Engineer: The target is a DUF4116 domain-containing protein from Naegleria gruberi.

Target sequence: MVWHLKFVDESLKQDREIVLEAVKQIGSAIELTDESFKRDREFILQVVKHNESVLVFADRSLKRDREIVLQAIKQNRVAIGYADESLQKDGGFLLESGIKSRTDREFVLEAVKQDGLALKYADESLRRDREIVLQAVLQNGLAIE

Starting minibinder: SEEEEDEEEEEAAEDAFYARVMMIMSLKNKGGISDEEYIRLLKELSELDKARRRRRRRRRRRRR

The two are predicted to dock like this:
């Protein structure tokens, strides 16, 4: 059974507890609430633990938020589709989140060429791979750590 | 070997999953589908992916 805030008095569409419960059930309910909820980091972080689809409607700054997007992906891997493009193209993030396999040598190699610190998310076997380690260090000397 | 084939199949399925998510997102970005249609398509993909992973786990248990 799905319910929407469209049946609720306007004054209650700002009520955090009511909005929270509605959005947990269906993420699009946030469109019927006060606009501030879409920009409320703590509210969005709380909701994505139960309903990752709310991220589609969140302010763009929250779609770039690594912690929020990681929580959403833990809930459902498809949440990578709700993230901002900057995270979707971030090889290190894709490895951190498990969207791309940490054992995928070709992907890990490309990721470390762009950001040497991505090495920390590679599988242990690839962290011993001389070419991958060399490319990571050439990109960023701190990757050896 | 059967294990090598299973690992290759799983890796290919994971790549296909990611590619399908990115393809659906491209359609949304081009204005071809609404936010609600986008969520629905991704949830359908998620359910198919979950079912595939459950079937794979059952097959691996039976082969022992």
């Amino acid at each position: 059974m799905v319910w929407h805030l469209k049946f609720v008095d306007e004054s209650l569409k700002q009520d955090r507890e009511i909005v929270l419960e509605a959005v947990k059930q269906i993420g699009s309910a946030i469109e019927l609430t006060d606009e501030s909820f879409k920009r409320d980091r703590e509210f969005i972080l709380q909701v994505v633990k139960h309903n990752e689809s709310v991220l589609v409607f969140a302010d763009r700054s929250l779609k770039r938020d690594r912690e929020i997007v990681l929580q959403a992906i833990k809930q459902n891997r498809v949440a990578i589709g709700y993230a901002d493009e900057s995270l979707q193209k971030d090889g290190g993030f894709l490895l951190e989140s498990g969207i791309k396999s940490r054992t995928d040598r070709e992907f890990v190699l490309e990721a470390v060429k762009q950001d040497g610190l991505a090495l920390k998310y590679a599988d242990e076997s690839l962290r011993r791979d001389r070419e991958i380690v060399l490319q990571a260090v050439l990109q960023n000397g701190l990757a050896i750590e | 070997s059967e294990e090598e084939e299973d690992e290759e199949e799983e890796e290919a399925a994971e790549d296909a999953f990611y590619a399908r998510v990115m393809m659906i997102m491209s359609l949304k970005n081009k204005g071809g589908i609404s936010d609600e249609e986008y969520i629905r398509l991704l949830k359908e993909l998620s359910e198919l992916d979950k079912a595939r992973r459950r079937r794979r786990r059952r097959r691996r248990r039976r082969r022992r």

Analyst: All structures and effects on binding discussed here are computed predictions, not measurements.

Engineer: What does D35G, in the binder's second helix, do?

Analyst: It scores far below the starting design, our reference. D35 rests against the target's V56 and F57, near the like-charged E31. Glycine removes that charge but also the side-chain contacts, and the binder can no longer be placed reliably. Lost packing or a more flexible backbone could be responsible.

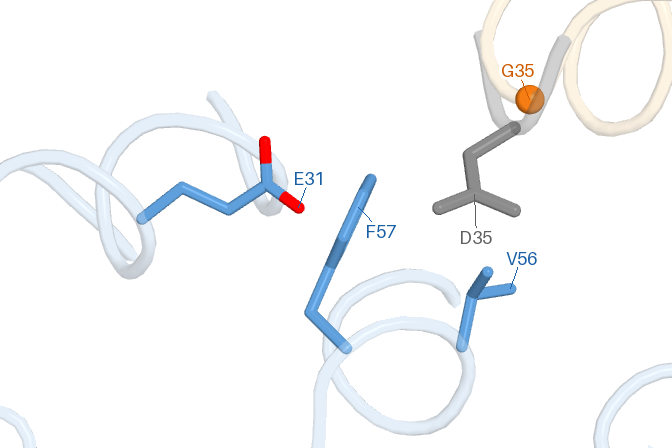
D35G beside target E31, V56 and F57, with the old side chain in gray, the new in orange and target residues in blue. Throughout, dashed lines are the polar contacts of just the one model drawn; the description keeps to bonds found in a majority of the models.

Engineer: And Y38N, a turn along that helix?

Analyst: Predicted affinity is much lower. Y38 lies against the target's V56, G81 and Y82 and hydrogen-bonds to the G81 backbone. With asparagine the binding position is uncertain, probably because a short amide can neither cover that surface nor reach as far.

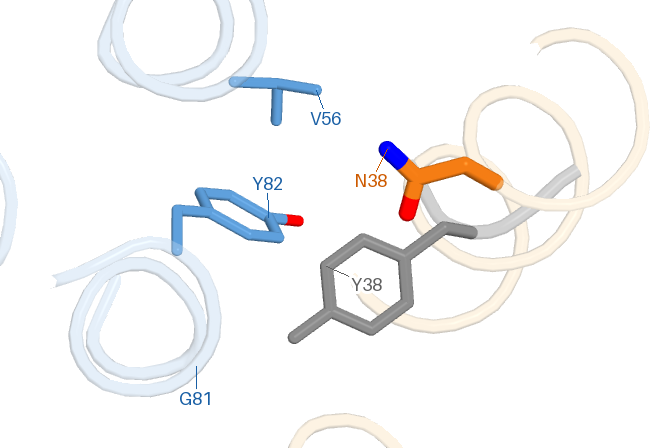
Y38N with target V56, G81 and Y82.

Engineer: What about D35F?

Analyst: It is expected to be a far weaker binder. An aromatic ring might seem a natural partner for the target's V56 and F57, yet no dependable arrangement emerges. Simply supplying a side chain here appears not to replace aspartate.

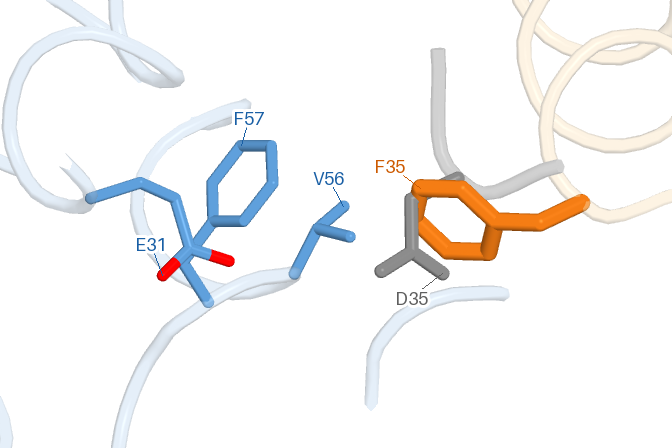
D35F with target E31, V56 and F57.

Engineer: How does S46E, further along the second helix, fare?

Analyst: It scores below the reference. S46 hydrogen-bonds to the target's N76 and touches V78, while glutamate leaves the docking in doubt. Its length or its charge may fit poorly there.

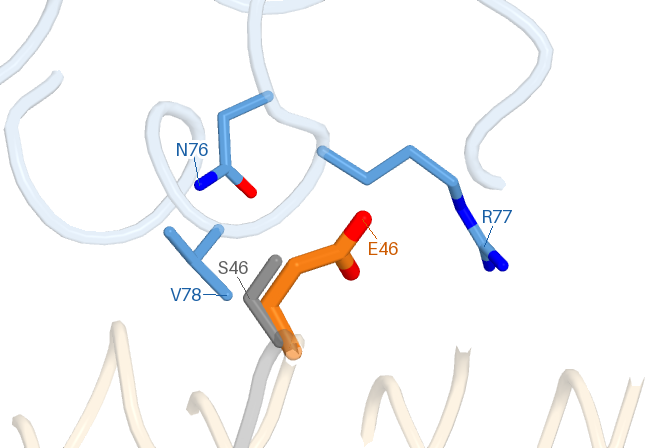
S46E with target N76, R77 and V78.

Engineer: And S46Q?

Analyst: Predicted affinity is lower here too, and the placement is again unreliable. Glutamine is about as large as glutamate but neutral, which points to crowding against the target's N76 and V78 rather than charge.

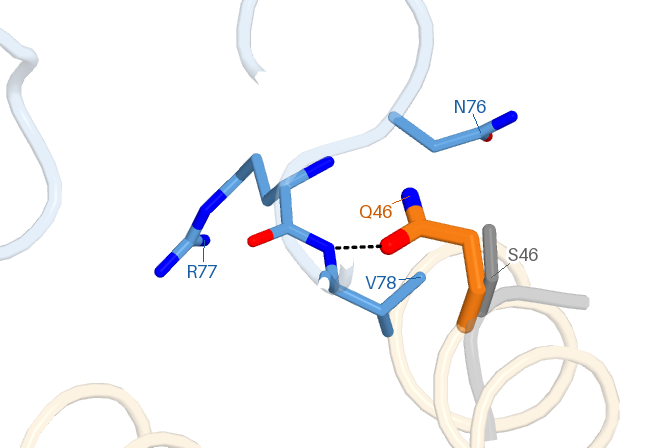
S46Q with target N76, R77 and V78.

Engineer: What happens with S46G?

Analyst: This variant scores far above the reference and takes its place. Glycine gives up the hydrogen bond and only grazes the target's N76 and V78. Elsewhere, binder E14 gains a salt bridge to target R77, binder K43 gains one to target E52, and binder L45 meets target V78. Removing the side chain plausibly lets the helices settle more snugly, consistent with the cost of larger residues.

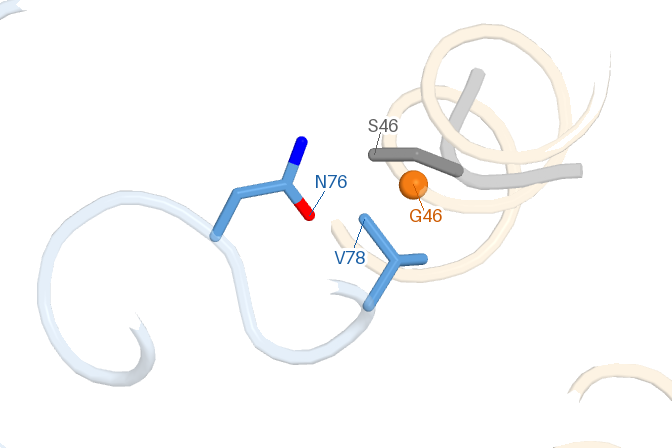
S46G with target N76 and V78.

Engineer: With S46G in place, what does D35Y do?

Analyst: Predicted affinity falls sharply. In this reference, D35 touches the target's F57 and remains near E31. The variant docks differently, with the tyrosine against target G141, so the ring does not simply extend the existing patch.

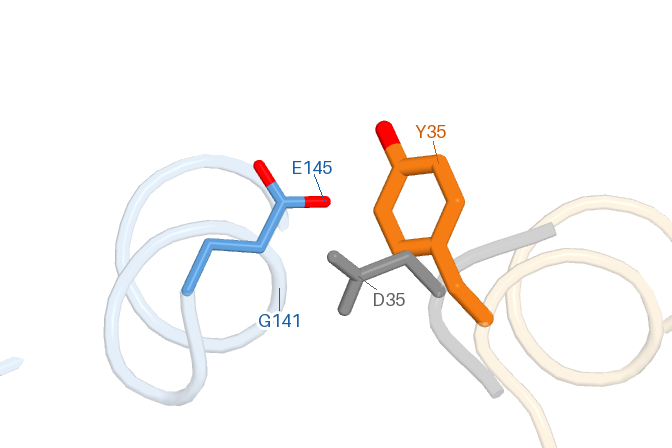
D35Y with target G141 and E145, the old binder laid onto the new pose.

Engineer: And R53Y, later in the second helix?

Analyst: It is expected to be a weaker binder. R53 lies against the target's R77 despite their shared positive charge. Tyrosine removes that pairing but finds no lasting contact, perhaps because its rigid ring cannot adapt as arginine's flexible chain does.

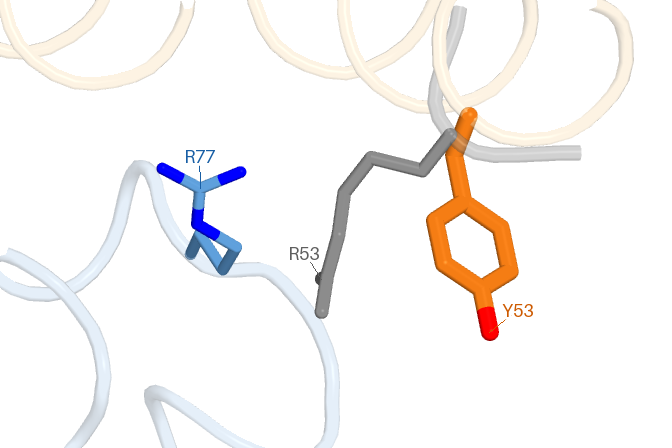
R53Y with target R77.

Engineer: How does D35V compare?

Analyst: It scores well below the reference, with no trustworthy placement. Aspartate's contact with the target's F57 does not explain why glycine, valine and both aromatics cost so much. Aspartate often stabilizes the start of a helix, so its role may be structural.

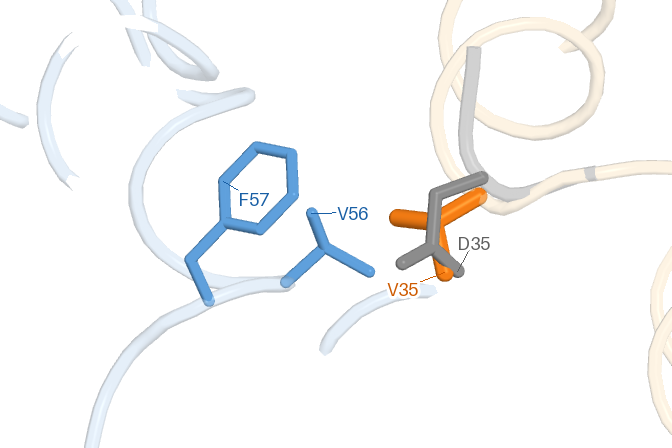
D35V with target V56 and F57, the variant laid onto the earlier design's pose.

Engineer: What about E11D, in the first helix?

Analyst: Predicted affinity is essentially unchanged, and the reference stays. E11 sits near the target's negatively charged D104, whereas the shorter aspartate makes no consistent contact. Merely drawing the acid back seems to matter little.

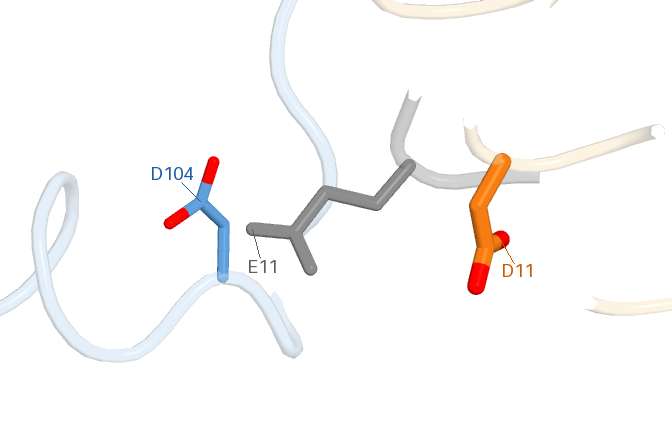
E11D with target D104.

Engineer: And R53L?

Analyst: It scores about level with the reference and is not carried forward. Leucine only brushes the target's R77, where arginine lay against it. Reduced contact may be offset by the removal of repulsion, and a positive charge appears unnecessary here.

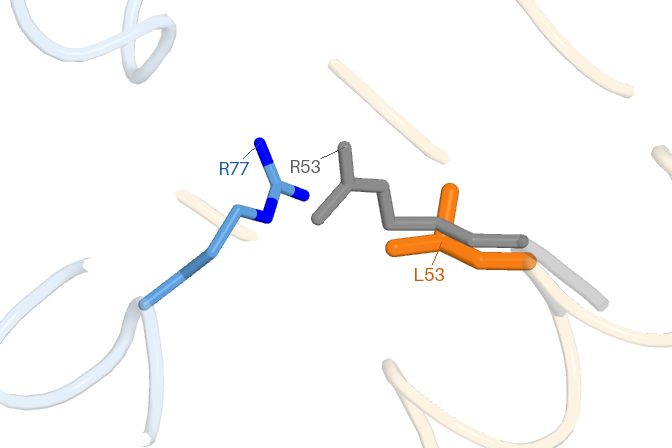
R53L with target R77.

Engineer: What does L42V do, in the middle of the second helix?

Analyst: The variant is expected to be a much weaker binder. L42 nestles against the target's V78 and Y82, and with valine the complex becomes uncertain. Valine is also hydrophobic, but it is shorter and less suited to helices, so it probably leaves this patch poorly filled.

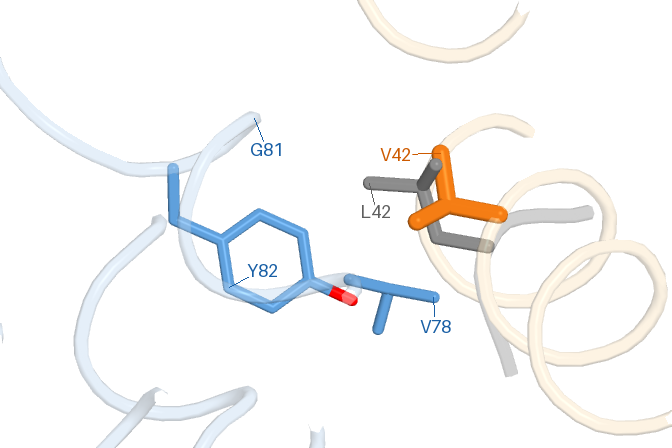
L42V with target V78, G81 and Y82.

Engineer: And Y18F, in the first helix?

Analyst: Predicted affinity is higher, making this the new reference. Y18 hydrogen-bonded to the target's Q88 backbone in the starting design, but with S46G it only leans on I99 and K100. Phenylalanine keeps those contacts and adds target I80 and L94, while binder E11 comes into contact with target D104. Without the hydroxyl, the ring likely fits this largely nonpolar site better.

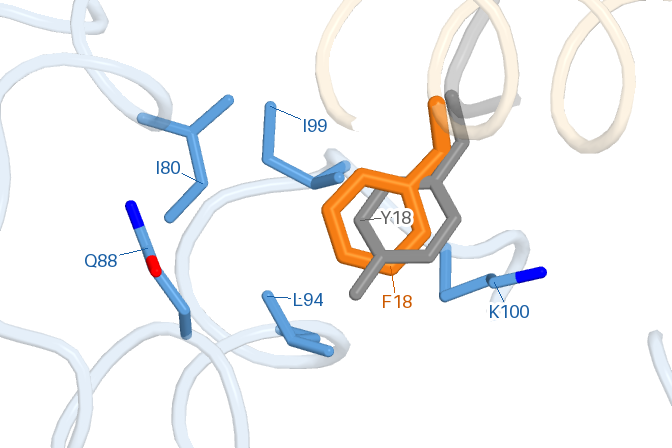
Y18F with target I80, Q88, L94, I99 and K100.

Engineer: How does K43H, in the second helix, fare?

Analyst: It scores far below the reference. Lysine's salt bridge to the target's E52 gives way to a glancing histidine contact with Y82, and binder E11 no longer sits by target D104. Histidine is shorter and mostly uncharged, so it probably cannot sustain the ion pair.

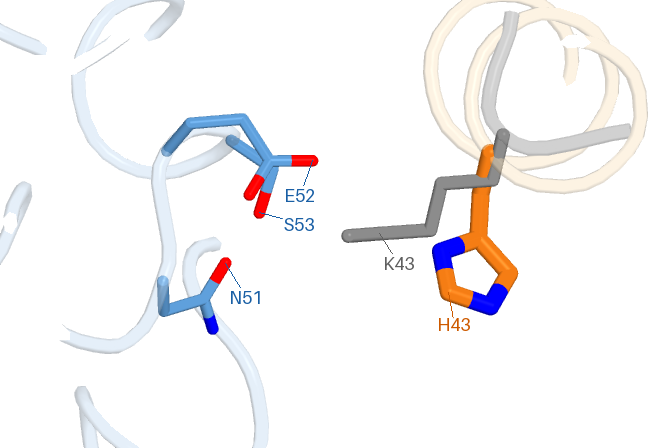
K43H with target N51, E52 and S53.

Engineer: What about L45P?

Analyst: Predicted affinity drops steeply. L45 rests on the target's V78, while the proline variant has no well-defined docking. Proline lacks the backbone hydrogen a helix needs, so it may distort the second helix as well as removing leucine's bulk.

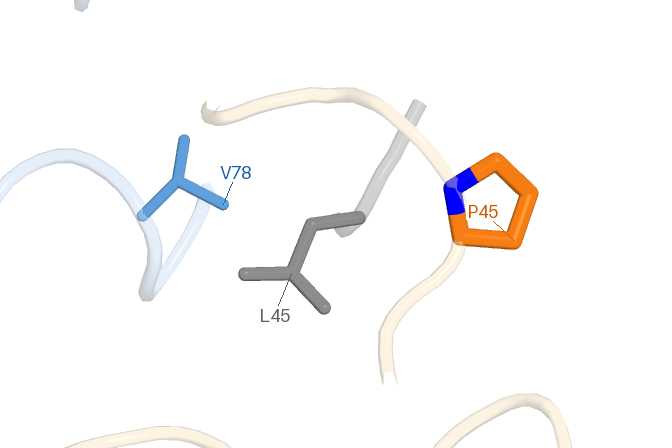
L45P with target V78.

Engineer: And E14K, in the first helix?

Analyst: This is expected to be a far weaker binder. The salt bridge to the target's R77 disappears, lysine finds no stable partner, and binder R53 also loses its contact with R77. Replacing attraction with repulsion is the likely cause.

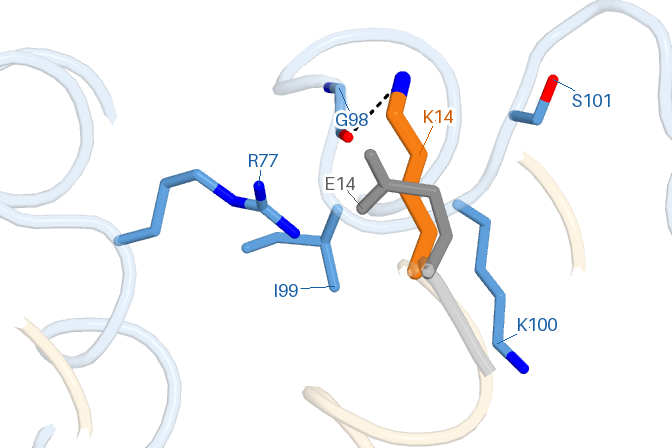
E14K with target R77, G98, I99, K100 and S101.

Engineer: What does E11I do?

Analyst: It scores above the reference and is carried forward. E11 touches the target's D104 here, putting acid against acid. Isoleucine keeps the contact without the charge. Since aspartate lost the contact and gained nothing, the benefit may come from touching D104 without repelling it.

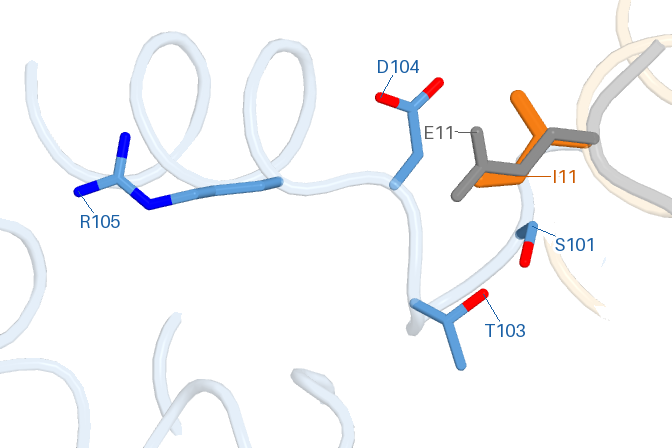
E11I with target S101, T103, D104 and R105.

Engineer: And E14D?

Analyst: Predicted affinity is about the same, so the reference keeps E14. Aspartate still forms the salt bridge to the target's R77. Together with the lysine result, this suggests that charge matters more than length here.

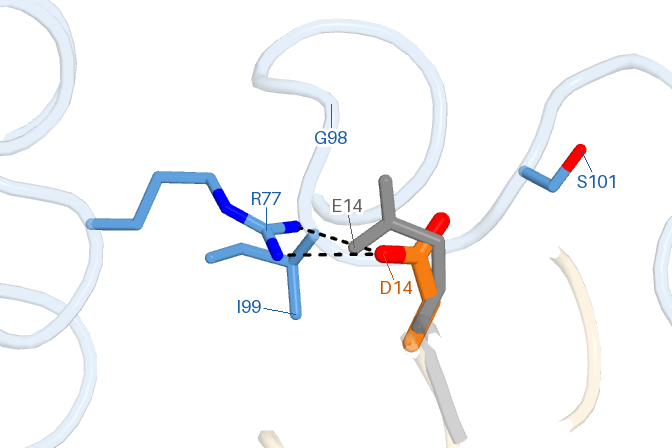
E14D with target R77, G98, I99 and S101.

Engineer: Which design comes out best overall?

Analyst: The one carrying E11I/Y18F/S46G. It scores far above the starting design, and its interface is predicted with confidence.

Final sequence: SEEEEDEEEEIAAEDAFFARVMMIMSLKNKGGISDEEYIRLLKELGELDKARRRRRRRRRRRRR

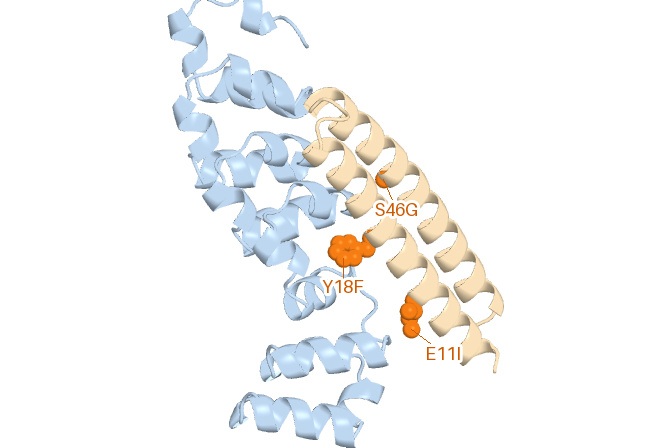
The final complex, with the target in pale blue, the binder in pale orange and side chains that differ from the start as orange spheres.

Engineer: What does this target want from a binder?

Analyst: The predictions favor a closely fitted nonpolar core supported by complementary charges. On the binder's second helix, Y38 covers the target's V56 and Y82 and bonds to the G81 backbone, L42 fills the space by V78 and Y82, and L45 adds contact with V78. On the first helix, position 18 does better with phenylalanine than tyrosine against the target's I80, L94, I99 and K100. Binder F17, V21 and I39 also contribute nonpolar contacts, though no variant tests them.

Around that core, the predictions favor either acid at binder position 14 for target R77, lysine at 43 for target E52, and uncharged isoleucine at 11 against target D104. Glycine does best at 46, even at the price of a hydrogen bond. D35 is worth keeping, although it is not among the final interface contacts and its role is unclear. Position 53 accepts leucine or arginine, but tyrosine lowers predicted affinity.

They argue against long side chains at 46, smaller ones at 38 and 42, proline at 45, histidine at 43 and a positive charge at 14.